# Designing a nanobody against arsenate reductase

The target is arsenate reductase, possibly a single domain of it: MIKFYFHTNNPAKRRAEKWLTKHGLDFQSRNLNKDPLTRDEVLQLLELSPDGTETLVSERSKATKELYAKHPAPTMNQLIDAIQETPQILKSPLIVSGHKMLTGFNADKMGVLVPHQQRRLELSQLLGKLNGRGSSQAMQLAYN

The starting binder is a 112-residue nanobody: EVQLVESGGGLVQAGGSLRLSCVASGIIFGNRFNAWYRQPPGNERDWVATIYGASAYYADSVKGRFTVSRDNAKNTLYLQMNSLEPEDTATYYCWDHKNKIWGQGTLVTVSS

Every structure and outcome here is computed, and none is measured. Numbering runs sequentially along each chain, without an antibody scheme.

The nanobody starts on a helical stretch of the target, bearing Lys65, Tyr68, Ala69 and Lys70, and the following loop, bearing Pro72 and Ala73. It uses all three CDRs, plus its framework residues Tyr37, Trp47 and Trp102. Each variant adds a mutation to the incumbent, the best design so far.

## 1. Tyr52Met

What is your verdict on Tyr52Met: a help, a hindrance, or neither? A large hindrance, the prediction says. In CDR2, Tyr52 lies against the target's Lys65 and hydrogen-bonds to it. Methionine has neither ring nor hydroxyl, which may be why the variant finds no reliable placement.

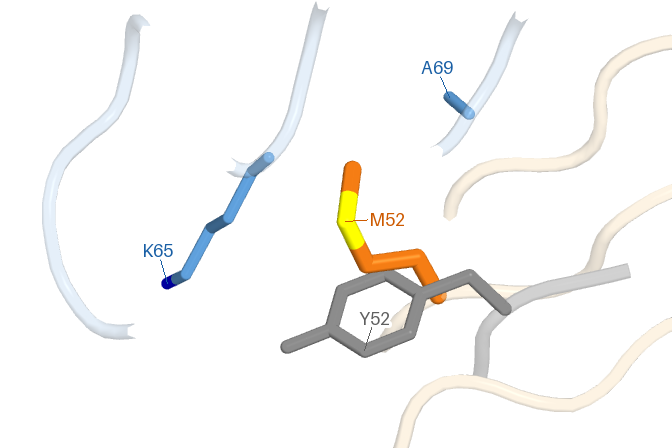
Tyr52Met beside Lys65 and Ala69, with the old side chain gray, the new one orange and target residues blue. Only one of the repeated predictions is pictured each time, with dashes for its possible hydrogen bonds; some don't hold up in repeat predictions, and the text doesn't count them.

## 2. Tyr57His

Is binding enhanced by Tyr57His? No, it is predicted to be greatly diminished. Tyr57, also in CDR2, covers the target's Ala69. A smaller, more polar ring probably makes a poorer partner for that methyl group, and the docking becomes uncertain.

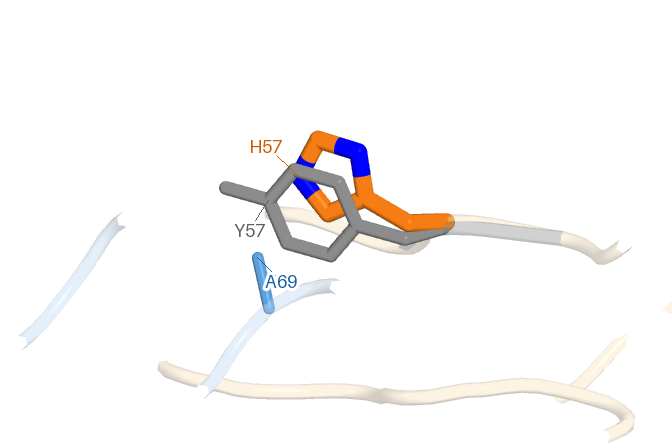
Tyr57His, laid onto the incumbent's pose, near the target's Ala69.

## 3. Thr50Ser

Does the binder attach better after Thr50Ser? No, far less well in the model. CDR2's Thr50 hydrogen-bonds to the backbone of the target's Ala69 and nestles against Ala69 and Pro72. Serine keeps the hydroxyl yet gives no dependable pose, suggesting that threonine's methyl group matters.

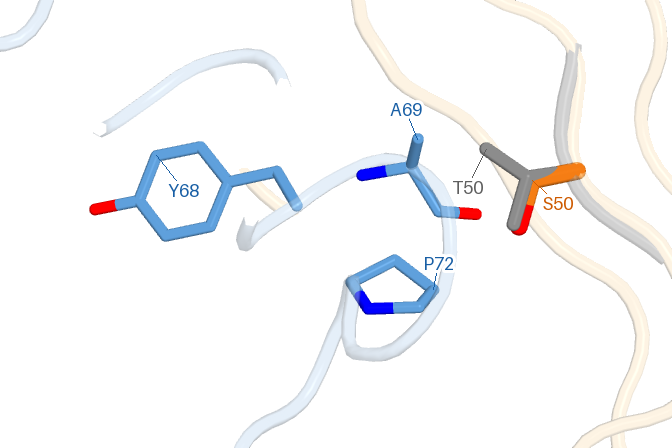
Thr50Ser, laid onto the incumbent's pose, with the target's Tyr68, Ala69 and Pro72.

## 4. Ala35Arg

Would Ala35Arg hurt how the binder sticks? Yes, it is predicted to hurt badly. Ala35, in CDR1, touches the target's Pro72. A long, charged side chain seems ill suited to this close nonpolar contact, and no convincing complex emerges.

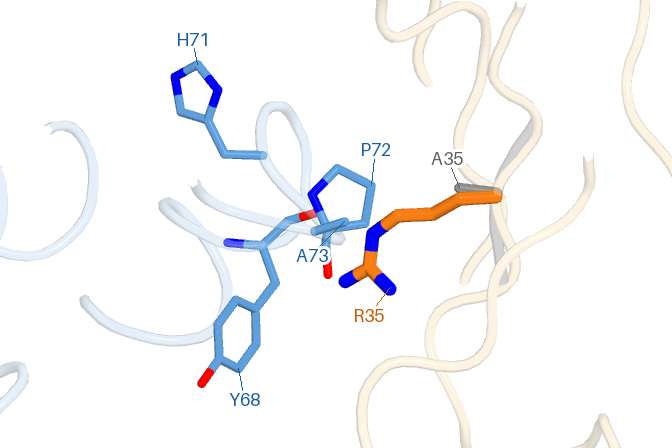
Ala35Arg, laid onto the incumbent's pose, with the target's Tyr68, His71, Pro72 and Ala73.

## 5. Thr50Ala

Would the nanobody bind better or worse after Thr50Ala? Much worse, by prediction. Alanine cannot make a side-chain hydrogen bond to the target's Ala69 and offers less surface to Pro72. As with serine, the pose is unresolved, so threonine's branched shape may be needed.

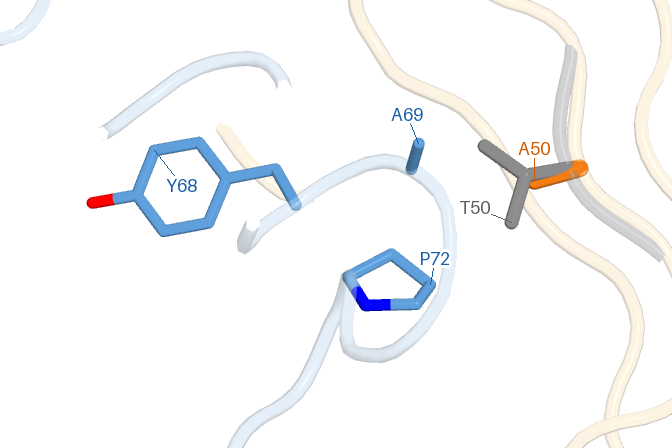
Thr50Ala, laid onto the incumbent's pose, with the target's Tyr68, Ala69 and Pro72.

## 6. Phe33Tyr

Is Phe33Tyr a help, a hindrance, or neither? A severe hindrance in the model. CDR1's Phe33 rests against the target's Lys65 and Tyr68. Tyrosine adds only a hydroxyl, yet the binder no longer settles into place. Perhaps the spot tolerates a polar group poorly.

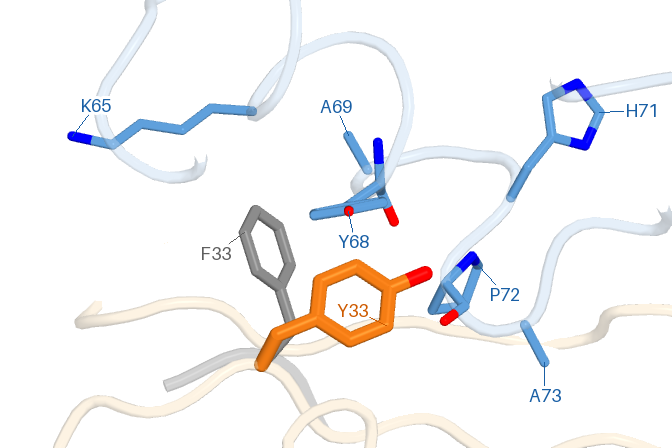
Phe33Tyr, laid onto the incumbent's pose, among target residues including Lys65, Tyr68 and Pro72.

## 7. Phe33Gln

Does Phe33Gln enhance binding? No, predicted binding drops sharply. A flexible amide replaces the ring that meets the target's Lys65 and Tyr68, and the placement is again unreliable. This too suggests a preference for nonpolar surface.

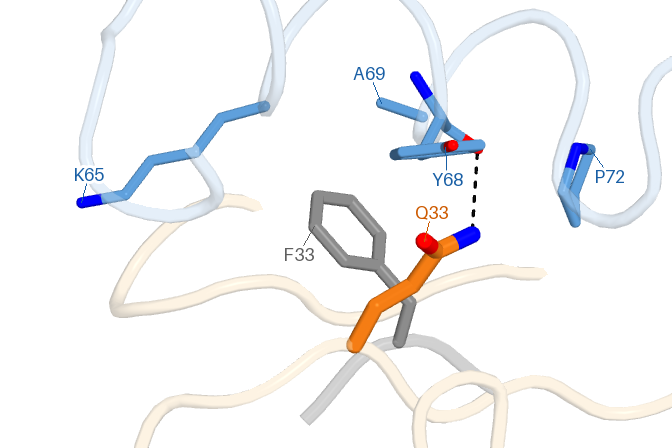
Phe33Gln with the target's Lys65, Tyr68, Ala69 and Pro72.

## 8. Arg32Trp

After Arg32Trp, does the binder attach better than before? Yes, it is predicted to attach better. Arg32, in CDR1, has no lasting contact with the target, whereas tryptophan lies against Lys65. The indole plausibly suits lysine's hydrocarbon stem, and removing a nearby positive charge may also help. This variant becomes the incumbent.

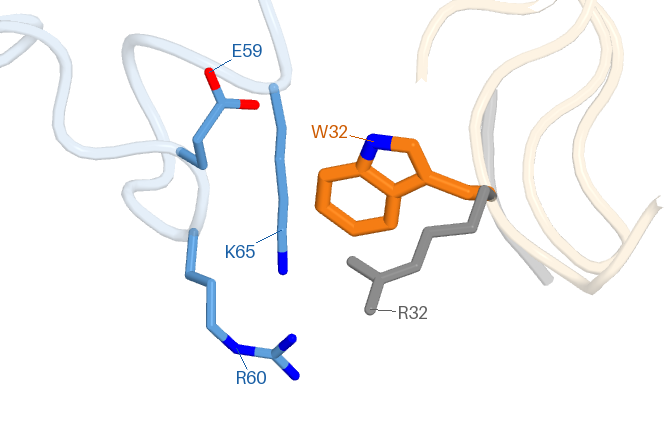
Arg32Trp with the target's Glu59, Arg60 and Lys65.

## 9. Phe33Pro

Would Phe33Pro hurt binding? Yes, it is expected to hurt. Proline still touches the target's Tyr68 but loses Lys65. The binder's Tyr52 gains contact with Tyr68 while giving up its hydrogen bond to Lys65. A small nonpolar ring apparently does only part of phenylalanine's job.

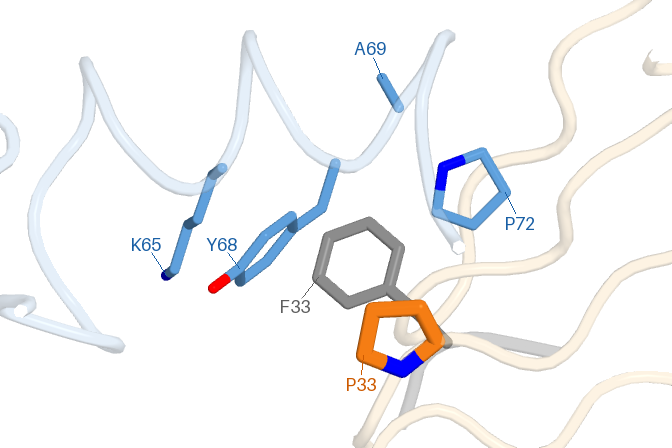
Phe33Pro with the target's Lys65, Tyr68, Ala69 and Pro72.

## 10. Thr50Tyr

Is binding better or worse with Thr50Tyr? Far worse, as computed. Tyrosine has a hydroxyl, but at the end of a bulky ring that probably cannot fit where threonine meets the target's Ala69 and Pro72. Like the smaller replacements, it leaves the docking in doubt.

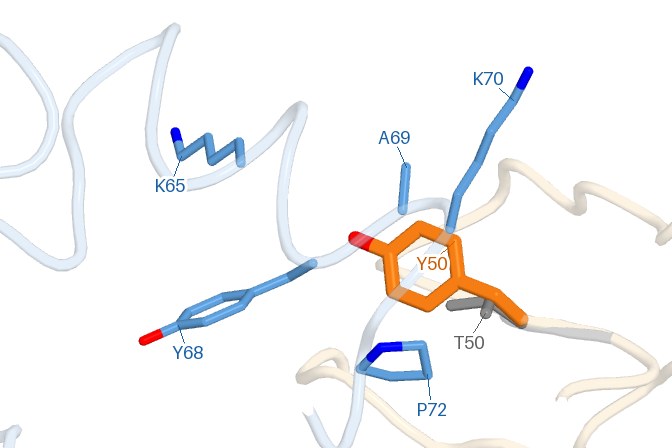
Thr50Tyr, laid onto the incumbent's pose, among target residues including Ala69, Lys70 and Pro72.

## 11. Phe33Glu

How would you judge Phe33Glu: help, hindrance, or neither? A major predicted hindrance. Glutamate might in principle pair with the target's Lys65, but no trustworthy pose appears. Charge seems a poor substitute for a nonpolar ring against Lys65 and Tyr68.

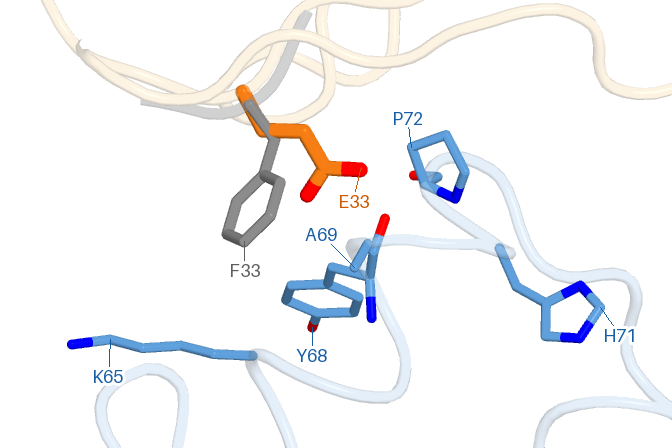
Phe33Glu, laid onto the incumbent's pose, among target residues including Lys65, Tyr68 and His71.

## 12. Lys100Asp

Is binding enhanced in the Lys100Asp variant? No, the model has it much diminished. In the incumbent, CDR3's Lys100 forms a salt bridge with Glu54, on a target helix. Aspartate likely turns that attraction into repulsion, and the complex becomes uncertain.

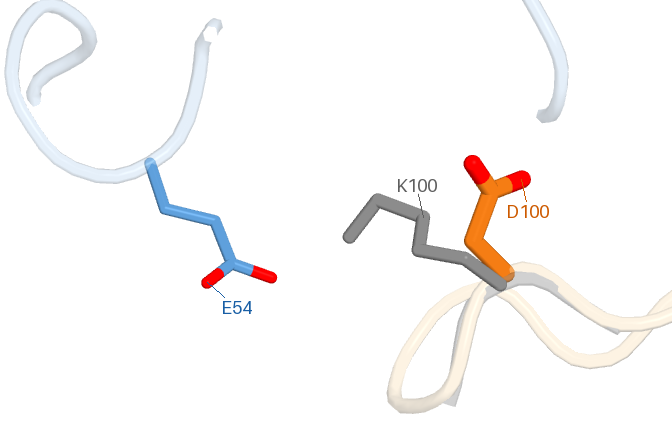
Lys100Asp, laid onto the incumbent's pose, near the target's Glu54.

## 13. His97Arg

Can you say whether the binder attaches better after His97Arg? Yes, it attaches better in the prediction. In the incumbent, CDR3's His97 lies against the target's Tyr68 and hydrogen-bonds to it and to the backbone of Pro72. Arginine keeps all this and adds a salt bridge to Glu59, in a target loop, while the binder's Trp32 also gains contact with Glu59. Greater reach and a positive charge probably explain the gain. The new incumbent carries Arg32Trp/His97Arg.

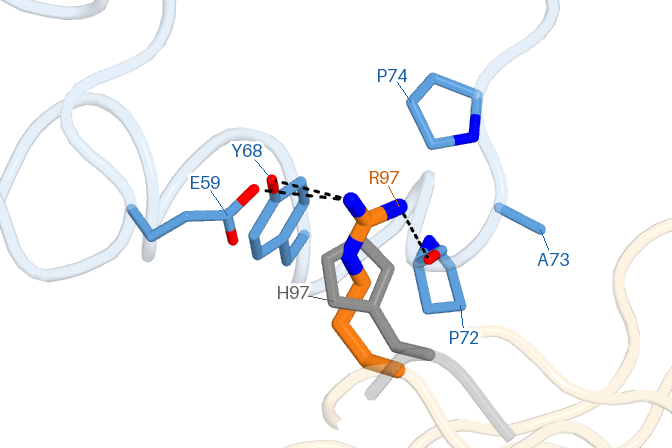
His97Arg with the target's Glu59, Tyr68, Pro72, Ala73 and Pro74.

## 14. Trp32Met

Would Trp32Met hurt the binder's hold? Yes, heavily, according to the model. The binder's Trp32 now spans the target's Glu59, Arg60 and Lys65. Methionine is hydrophobic too, but yields no credible pose, so the indole's broad, flat face may be what counts.

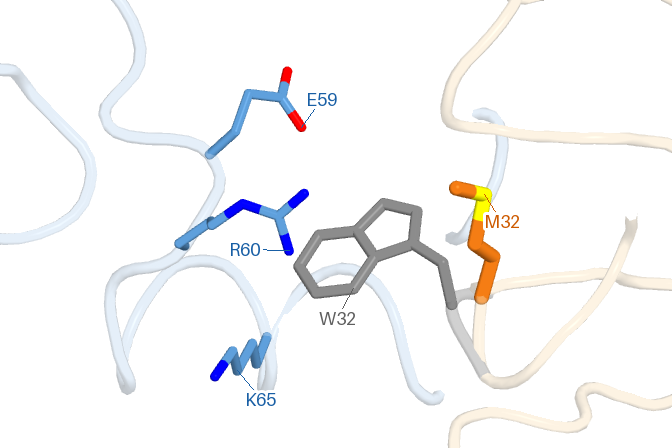
Trp32Met, laid onto the incumbent's pose, with the target's Glu59, Arg60 and Lys65.

## 15. Ile28Thr

Would the nanobody bind better or worse after Ile28Thr? Neither: predicted binding is similar. At this CDR1 position, neither side chain keeps up any contact with the target, which presumably explains the indifference. The incumbent retains isoleucine.

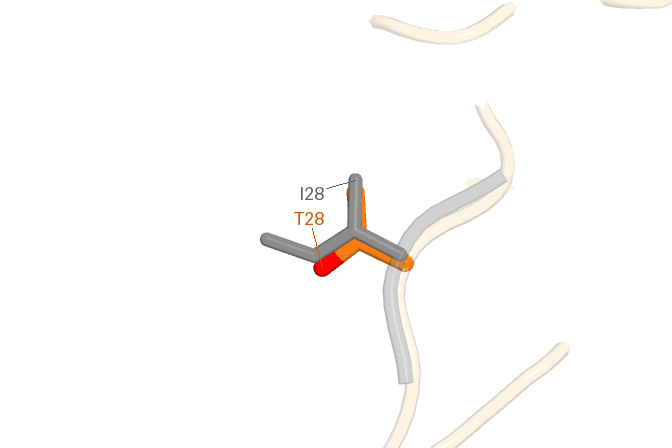
Ile28Thr, with no target residue close enough to be drawn.

## 16. Ala35Ser

What is your verdict on Ala35Ser? A large hindrance, by prediction. Serine adds just a hydroxyl where alanine meets the target's Pro72, yet the binder cannot be placed with assurance. Taken with arginine, this suggests that the position needs to stay small and nonpolar.

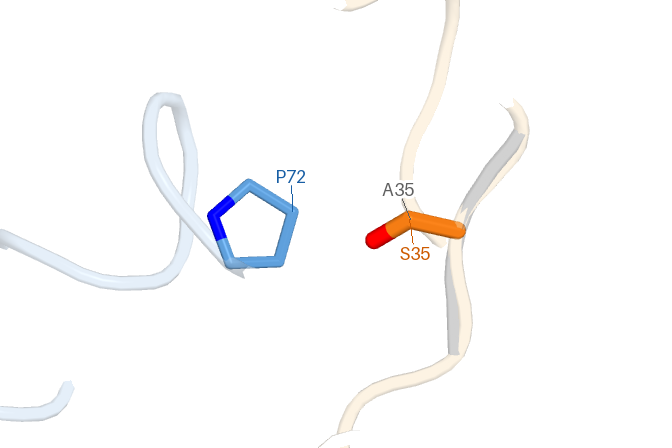
Ala35Ser, laid onto the incumbent's pose, beside the target's Pro72.

## 17. Phe33Asn

Does Phe33Asn enhance binding? No, computed binding is far weaker. Asparagine hydrogen-bonds to the backbone of the target's Tyr68, and the binder's Arg97 gains contact with Pro72. But phenylalanine's packing against Lys65 and Tyr68 is gone, and the binder's Trp32 loses Glu59, Arg60 and Lys65. The ring at position 33 may therefore also help position its neighbor.

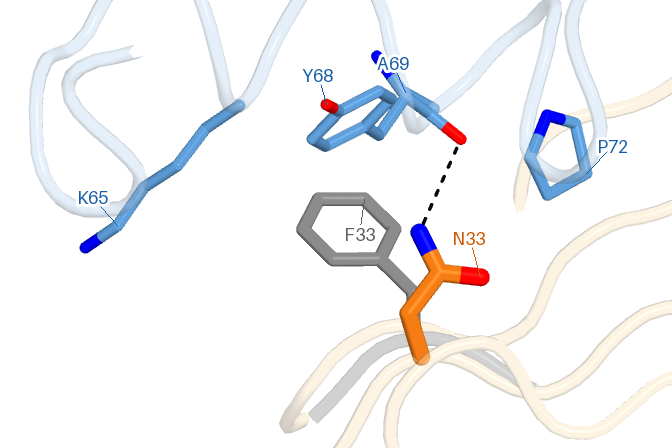
Phe33Asn with the target's Lys65, Tyr68, Ala69 and Pro72.

## The best design

The best design overall is Arg32Trp/His97Arg: EVQLVESGGGLVQAGGSLRLSCVASGIIFGNWFNAWYRQPPGNERDWVATIYGASAYYADSVKGRFTVSRDNAKNTLYLQMNSLEPEDTATYYCWDRKNKIWGQGTLVTVSS

It is predicted to bind far better than the starting nanobody, and its interface is modelled with confidence.

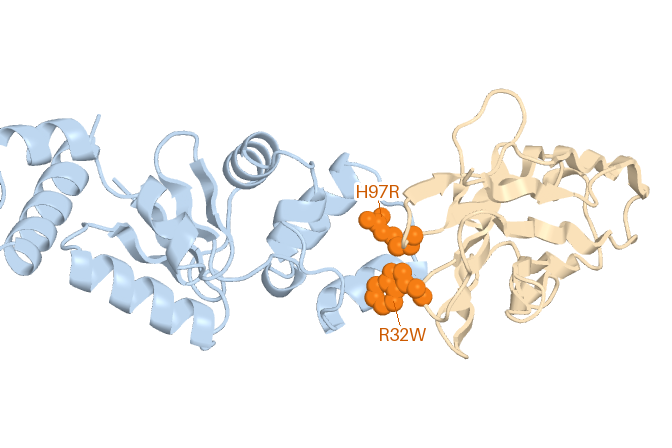
The final complex, target pale blue and binder pale orange, with the changed side chains Trp32 and Arg97 as orange spheres.

## What does this target want?

The predictions favor aromatic cover along the target's helix: the binder's Phe33 against Lys65 and Tyr68, Tyr52 hydrogen-bonded to Lys65, Tyr57 over Ala69, and Trp32 stretching from Lys65 to Glu59 and Arg60.

Around the target's Pro72 they favor a close fit, with small, nonpolar Ala35 and branched, hydrogen-bonding Thr50. The binder's Tyr37, Trp47, Trp95 and Trp102 complete the contact with Pro72 and Ala73, although they were never varied. In CDR3, long positive side chains are favored, with Arg97 meeting the target's Glu59 and Lys100 meeting Glu54.

The predictions argue against polar groups at binder positions 33 and 35, smaller replacements for the aromatics at 32, 33, 52 and 57, resizing Thr50, and a negative charge at 100. Even adding or removing a hydroxyl or methyl group can be costly in the modelled center of this interface.